User: The target is octanoyltransferase from Rothia.

Target sequence: MSVTIERVGFAPNYVNYVECLDEQYRIHDEVANRTRQNTILLLEHEAVITAGKRTEDHEYPADKSTPVVKIDRGGKLTWHGPGQLTGYPILRLPEPIDVVAYVRIIEEIIINVLAGLGIKGERVEGRSGVWILGDGVTQDKKIAALGMRVSRNTTMHGFAINCCNDTAPFQQFIPCGISDAGVTTISEQLGRTVTPADILEPLEAELLKYQDRLAESFEPVAAQD

Starting minibinder: MLEILKALVEKFDDDDVYYKLEKEGNKYIITPTDEGSDPEAAYENFKYFLQELKKEAKERGYSVEIDFPDENEIILTIEPEDD

Modelled complex:
Amino acid sequence: MSVTIERVGFAPNYVNYVECLDEQYRIHDEVANRTRQNTILLLEHEAVITAGKRTEDHEYPADKSTPVVKIDRGGKLTWHGPGQLTGYPILRLPEPIDVVAYVRIIEEIIINVLAGLGIKGERVEGRSGVWILGDGVTQDKKIAALGMRVSRNTTMHGFAINCCNDTAPFQQFIPCGISDAGVTTISEQLGRTVTPADILEPLEAELLKYQDRLAESFEPVAAQD
Amino acid sequence: MLEILKALVEKFDDDDVYYKLEKEGNKYIITPTDEGSDPEAAYENFKYFLQELKKEAKERGYSVEIDFPDENEIILTIEPEDD
Repeated sequence: MSVTIERVGFAPNYVNYVECLDEQYRIHDEVANRTRQNTILLLEHEAVITAGKRTEDHEYPADKSTPVVKIDRGGKLTWHGPGQLTGYPILRLPEPIDVVAYVRIIEEIIINVLAGLGIKGERVEGRSGVWILGDGVTQDKKIAALGMRVSRNTTMHGFAINCCNDTAPFQQFIPCGISDAGVTTISEQLGRTVTPADILEPLEAELLKYQDRLAESFEPVAAQD
Repeated sequence: MLEILKALVEKFDDDDVYYKLEKEGNKYIITPTDEGSDPEAAYENFKYFLQELKKEAKERGYSVEIDFPDENEIILTIEPEDD
């Protein structure tokens, strides 16, 4: 077994973003040093907006009711919160490092989970994440987002799958008068409520099915100093 | 380090992928772009580029941080390791 999966917290026990980020950095250091097994965290956050390194000042939301956290992630703003399943794979990648293959495997895992629900998730060339394609009249809508960082051959950050969350928070990231891309959820696609907890078992099964392609196999050693 | 990164970029730039190199303080930013007609060749080029980049950086006390916020927007940051 190359990977340990941990369920950190789900409704009604949401996970604070900053506390989890601190834990993610600690686990990342331990996994990178091989003092802890490869770990995937699965959870739902308390509502939060995260600002990646390329976020420009004018893009920050005027409404301060949702906390904004600046993070060491590429990209711009996104939202996490109740009803969204967040996954943080903290994995030593197999050598030689192939980040493109890694992202493709995560996308495939999500696509397979969606297919098990009767939802056809697809990739869109030039964009990350998993999408529900439009038909030329309706727009493409993102159902899962990906964003990762690799440091010391070890991943952090990860993916978010929209299950039953409100999509209104994502409207804050669209310039006034422009609506370029949509967001959807599993529940919206099925016309019934599907929660993060409802997809945990199939998601965990898919993650484990791919664990040897996702992660280097190693035996953890005792921590030094 | 800049001269080594310039040489590396020049070695790997081809018809299928280009590596934009920028210096930002004590960091170096490399952004691959895939504008060719052969995505498989670009992917293979990037795999070997990344392997060589990590080797050269490690030998000189630099880390390579990889951000993948969008599949067409890979950002490589080369920065000095902490002491």

Reply: All structures and binding effects here are inferred by computation, and none is an experimental observation.

User: What happens with Lys47Asn and Glu65Lys in the binder? Lys47 rests against target Asp98, while Glu65 forms a salt bridge with target Arg149 and a hydrogen bond with Ser151.

Reply: This candidate is predicted to be severely damaging. Asn47 hydrogen-bonds to Asp98, but Lys65 puts a positive charge beside Arg149, so repulsion is a likely contributor. The starting sequence remains the working design.

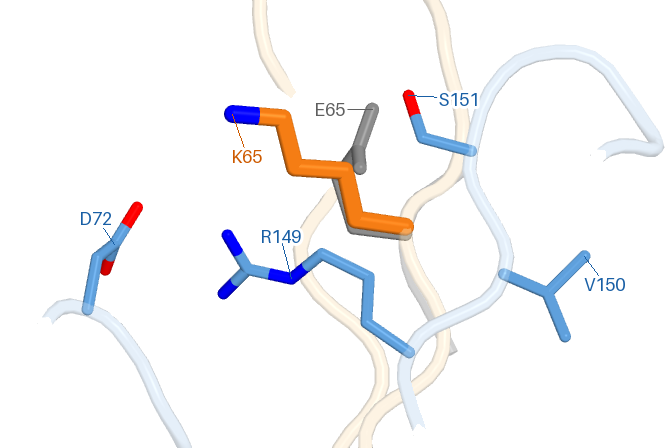
Glu65Lys near target Arg149, Val150 and Ser151, with the old side chain gray, the new one orange and target residues blue. Each close-up shows one of several predicted models, with close polar atoms joined by dashes; some don't hold up in repeat predictions, and the text doesn't count them.

User: What about Phe68Val with Glu71Ser? Strand residue Phe68 touches target Val103 and pairs its backbone with Met148. Glu71, in a loop, grazes target Gly126 and Ser128.

Reply: The pair is predicted to be tolerated, with no real change, and is not adopted. Val68 keeps the backbone pairing and meets target Val99 and Met148, while Ser71 brushes Ser128. A smaller hydrophobic side chain apparently suffices at 68.

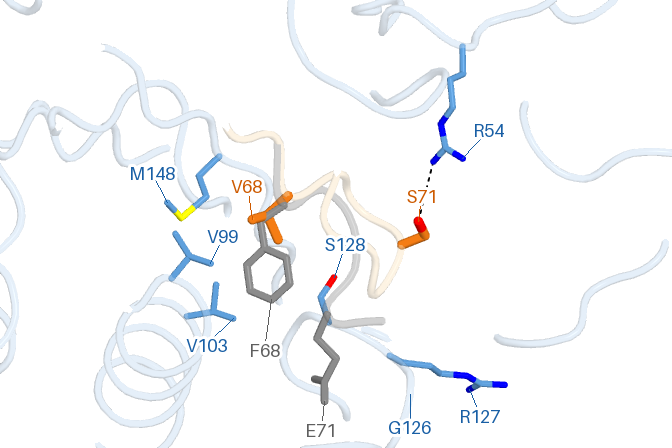
Phe68Val and Glu71Ser with target Val99, Val103, Ser128 and Met148.

User: And Tyr43Pro with Glu73Lys? Tyr43, in the second helix, hydrogen-bonds to target Asp98 and leans on Val100. Glu73 forms a salt bridge with target Arg54.

Reply: The prediction is severely damaging, with no reliable placement of the binder. Proline may distort the helix while removing the ring's contacts, and lysine reverses the charge facing Arg54. Either could be responsible.

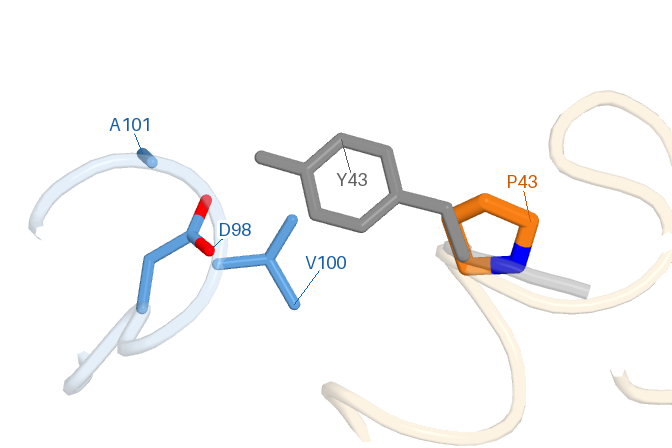
Tyr43Pro, overlaid on the working design's pose, near target Asp98 and Val100.

User: How do Ile66Val and Asp67Gly fare? Ile66 touches target Val99 and pairs its backbone with Val150. Asp67 forms salt bridges with target Lys53 and Arg149 and hydrogen-bonds to Gly74's backbone.

Reply: Together they are predicted to be highly damaging, leaving the binding arrangement uncertain. Valine offers less hydrophobic surface, while glycine removes the charge and probably loosens the strand.

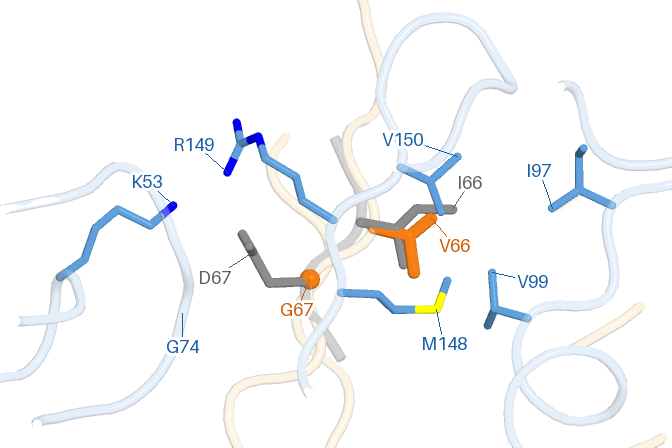
Ile66Val and Asp67Gly, overlaid on the working design's pose, near target Lys53, Val99, Arg149 and Val150.

User: Suppose the replacements are Ile66Met and Glu71Thr. Ile66 sits against target Val99 and Val150, and Glu71 skims Gly126 and Ser128.

Reply: That is predicted to be severely damaging. Both new residues keep those contacts, but binder Tyr43 loses target Asp98, and binder Gln51 loses target Pro96. Methionine may shift the helix, though the contacts do not clearly explain so large a decline.

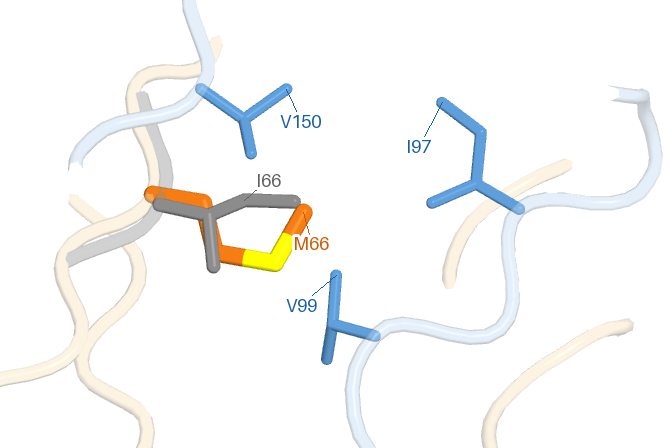
Ile66Met beside target Ile97, Val99 and Val150.

User: What of Glu65Thr and Phe68Glu? Glu65 engages target Arg149 and Ser151, and Phe68 lies against target Val103.

Reply: They are predicted to be very damaging, and no dependable complex emerges. Burying glutamate among hydrophobic residues is a plausible cause, although the replacement at 65 may contribute.

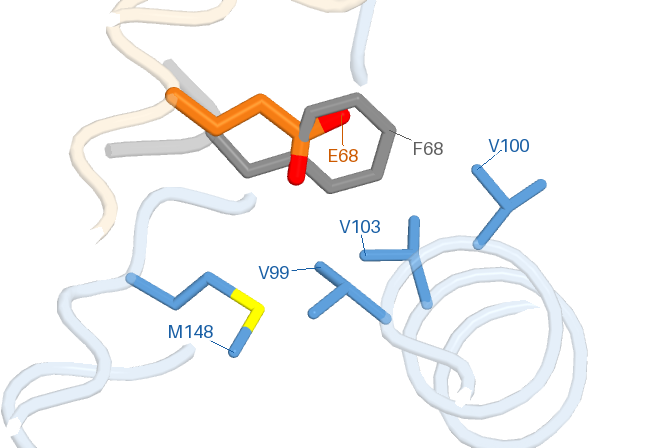
Phe68Glu near target Val99, Val100, Val103 and Met148.

User: In the helix, how about Phe46Met and Leu50Trp? Phe46 contacts target Val99 and Val100, while Leu50 only just reaches Ile97.

Reply: Here the predicted effect is severely damaging, and the binder's position is unresolved. Bulky tryptophan may crowd the interface or the binder's core, and methionine may fill the ring's space poorly.

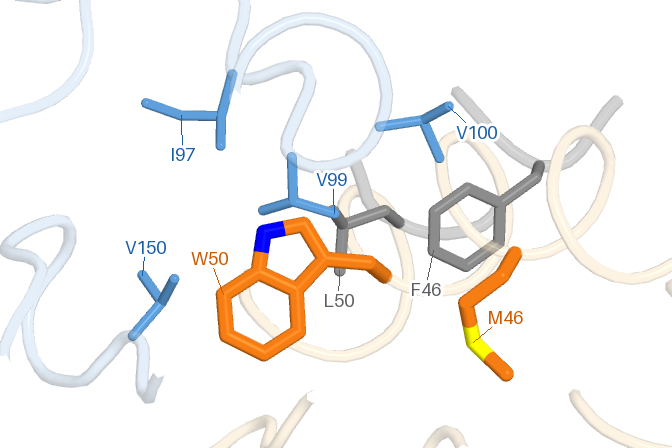
Leu50Trp and Phe46Met near target Ile97, Val99, Val100 and Val150.

User: Consider Lys47Glu with Phe68Tyr. Lys47 lies beside target Asp98, and Phe68 meets target Val103 and the Met148 backbone.

Reply: This combination is predicted to be strongly damaging. Glu47 brings a negative charge close to Asp98, probably causing repulsion. Tyr68 keeps its backbone pairing and touches target Val99 and Val103, but its hydroxyl may suit them poorly. A new salt bridge from binder Glu40 to target Arg104 does not compensate.

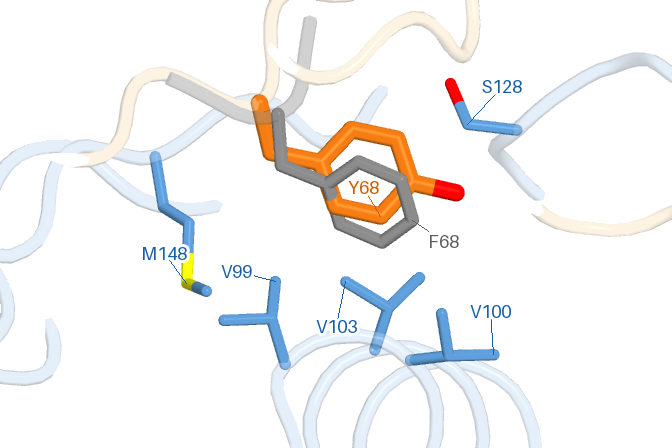
Phe68Tyr near target Val99, Val103 and Met148.

User: What do Asp67Glu and Asn72Val do? Asp67 bridges target Lys53 and Arg149, and Asn72 touches target Gly126.

Reply: They are predicted to be damaging, though less drastically. Val72 adds contact with target Arg127. Glu67 retains Lys53 but loses the Arg149 salt bridge, suggesting that side-chain length matters as well as charge.

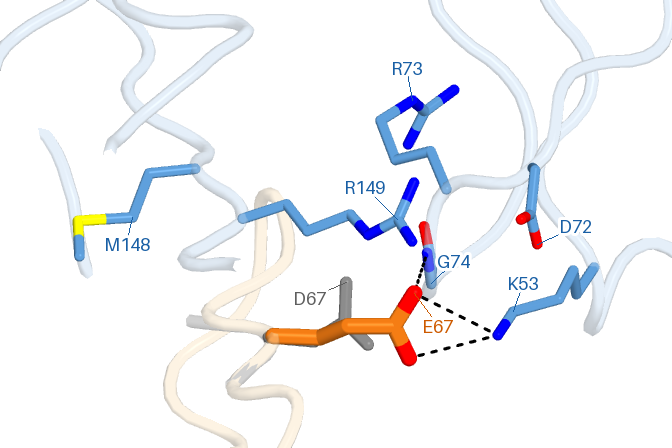
Asp67Glu near target Lys53, Gly74 and Arg149.

User: And Asp70Gly with Ile75Val? Asp70 lightly contacts target Ser128, and Ile75 grazes target Arg54.

Reply: This candidate is predicted to be damaging. The Gly70 backbone hydrogen-bonds to Ser128, while Val75 has no lasting contact with the target. These small differences leave the decline unexplained.

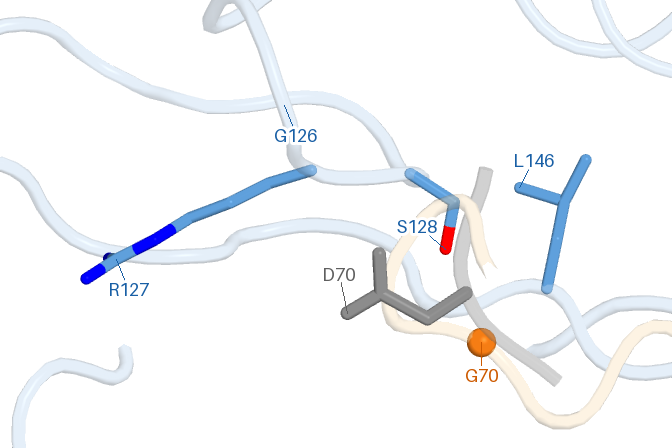
Asp70Gly near target Arg127, Ser128 and Leu146.

User: What follows from Val64Met and Phe68Lys? Val64 brushes target Val150, and Phe68 rests against target Val103.

Reply: The pair is predicted to be severely damaging, with no trustworthy bound structure. As with glutamate, a charge at 68 probably conflicts with the hydrophobic patch, though Met64 cannot be excluded.

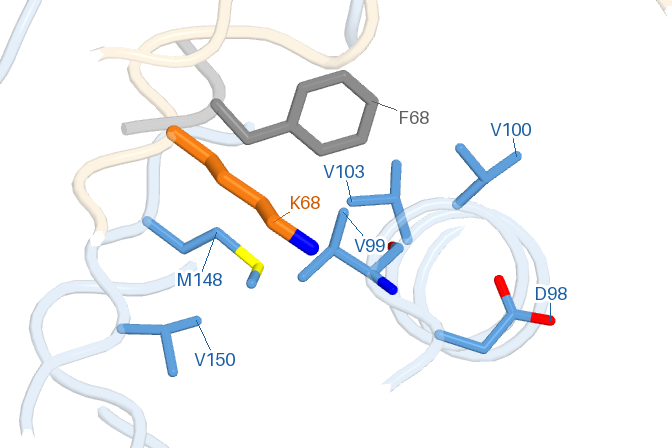
Phe68Lys, overlaid on the working design's pose, near target Val99, Val103 and Met148.

User: What if Asp70Gly accompanies Glu71Asp? Both original loop residues make glancing contact with target Ser128.

Reply: That is predicted to be tolerated, with essentially no change, so the working design stays. Gly70 skims target Ser128 and Leu146, and the Asp71 backbone hydrogen-bonds to Ser128. The earlier decline with Gly70 may therefore reflect Ile75Val, unless Asp71 compensates here.

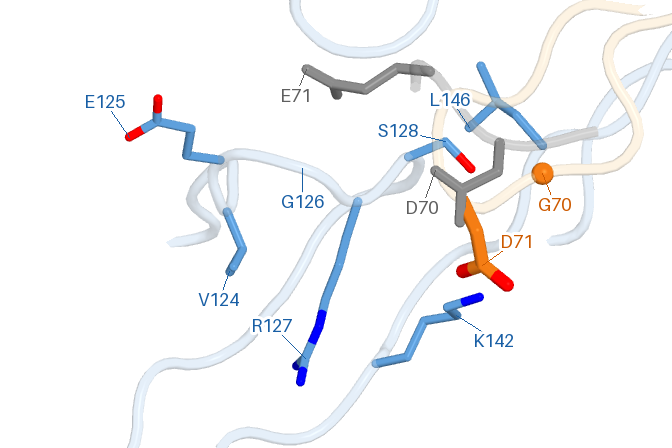
Asp70Gly and Glu71Asp near target Gly126, Ser128 and Leu146.

User: How about Lys47Phe and Glu65Ile? Lys47 touches target Asp98, and Glu65 makes polar contacts with target Arg149 and Ser151.

Reply: These are predicted to be advantageous, and both enter the working design. Phe47 covers target Pro96 and Asp98, Ile65 lies against Arg149, and binder Gln51 now hydrogen-bonds to the backbone of target Ile97. The ring may bury more surface, while isoleucine suits a strand and can contact arginine's nonpolar stem. Their shares are unknown, but the salt bridge at 65 appears dispensable.

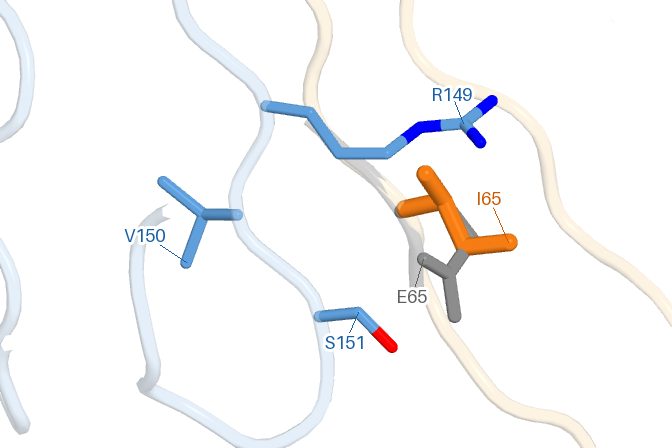
Glu65Ile beside target Arg149, Val150 and Ser151.

User: On that background, what about Phe68Val and Pro69Leu? Phe68 now touches target Val103 and Met148, and Pro69 sits against target Gly74 and Gly75.

Reply: The prediction is advantageous, and both are carried forward. Val68 contacts target Val99 and Met148, keeping the backbone pairing. Leu69 still covers the glycines and adds a backbone hydrogen bond to target Ser128, although binder Asp67 loses target Lys53. Removing proline's constraint may help the strand fit, but neither replacement appears alone.

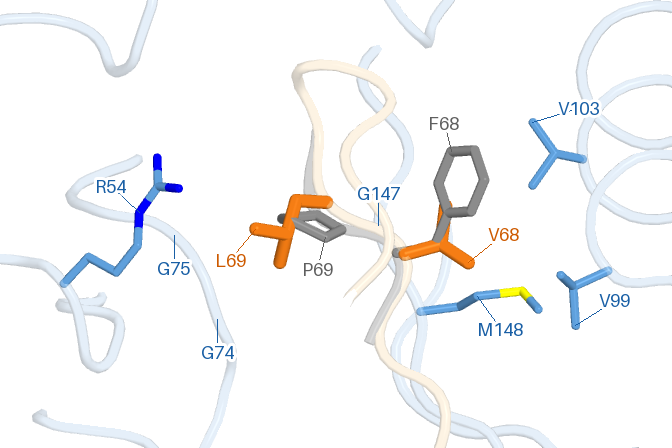
Phe68Val and Pro69Leu near target Gly74, Gly75, Val99 and Met148.

User: And Asp34Gln with Phe46Ile? Asp34 has no regular contact with the target, while Phe46 touches target Val99.

Reply: They are predicted to be tolerated, with no net change, and are not kept. Neither new residue holds a target contact. Binder Tyr43 loses target Asp98, while binder Phe47 gains target Ile97, which may offset the losses.

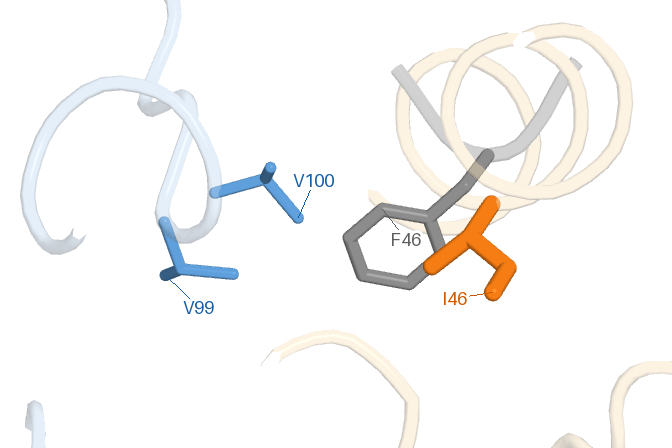
Phe46Ile near target Val99 and Val100.

User: Which design is best overall?

Reply: It is the working design carrying Lys47Phe, Glu65Ile, Phe68Val and Pro69Leu. It is predicted to be far better than the start, with a confidently modelled interface.

Final sequence: MLEILKALVEKFDDDDVYYKLEKEGNKYIITPTDEGSDPEAAYENFFYFLQELKKEAKERGYSVIIDVLDENEIILTIEPEDD

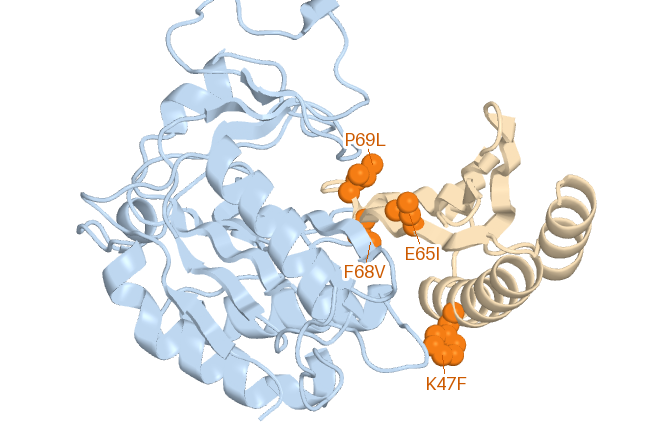
The final complex, with the target pale blue, the binder pale orange and side chains that differ from the start as orange spheres.

User: What does this target want from a binder?

Reply: The predictions favor a strand whose backbone pairs with target Met148 and Val150 through binder positions 68 and 66. Its side chains are mostly hydrophobic: isoleucine at 65 and 66, valine or phenylalanine at 68, and leucine at 69. Short, acidic Asp67 reaches target Arg149.

Alongside, the favored helix presents Tyr43 and Phe47 to the target stretch from Pro96 to Val100, with hydrogen bonds from Gln51 and Lys54. Position 46 accepts isoleucine as well as phenylalanine. At the edges, binder Glu40, Asp70 and Glu73 pair with target Arg104, Lys142 and Arg54 respectively, although the loop at 70 and 71 allows some variation.

Because replacements come in pairs, individual blame is tentative. Still, the predictions argue against charge at 68, a positive residue at 65 or 73, a negative one at 47, proline at 43, tryptophan at 50, and resizing the side chains at 66 and 67.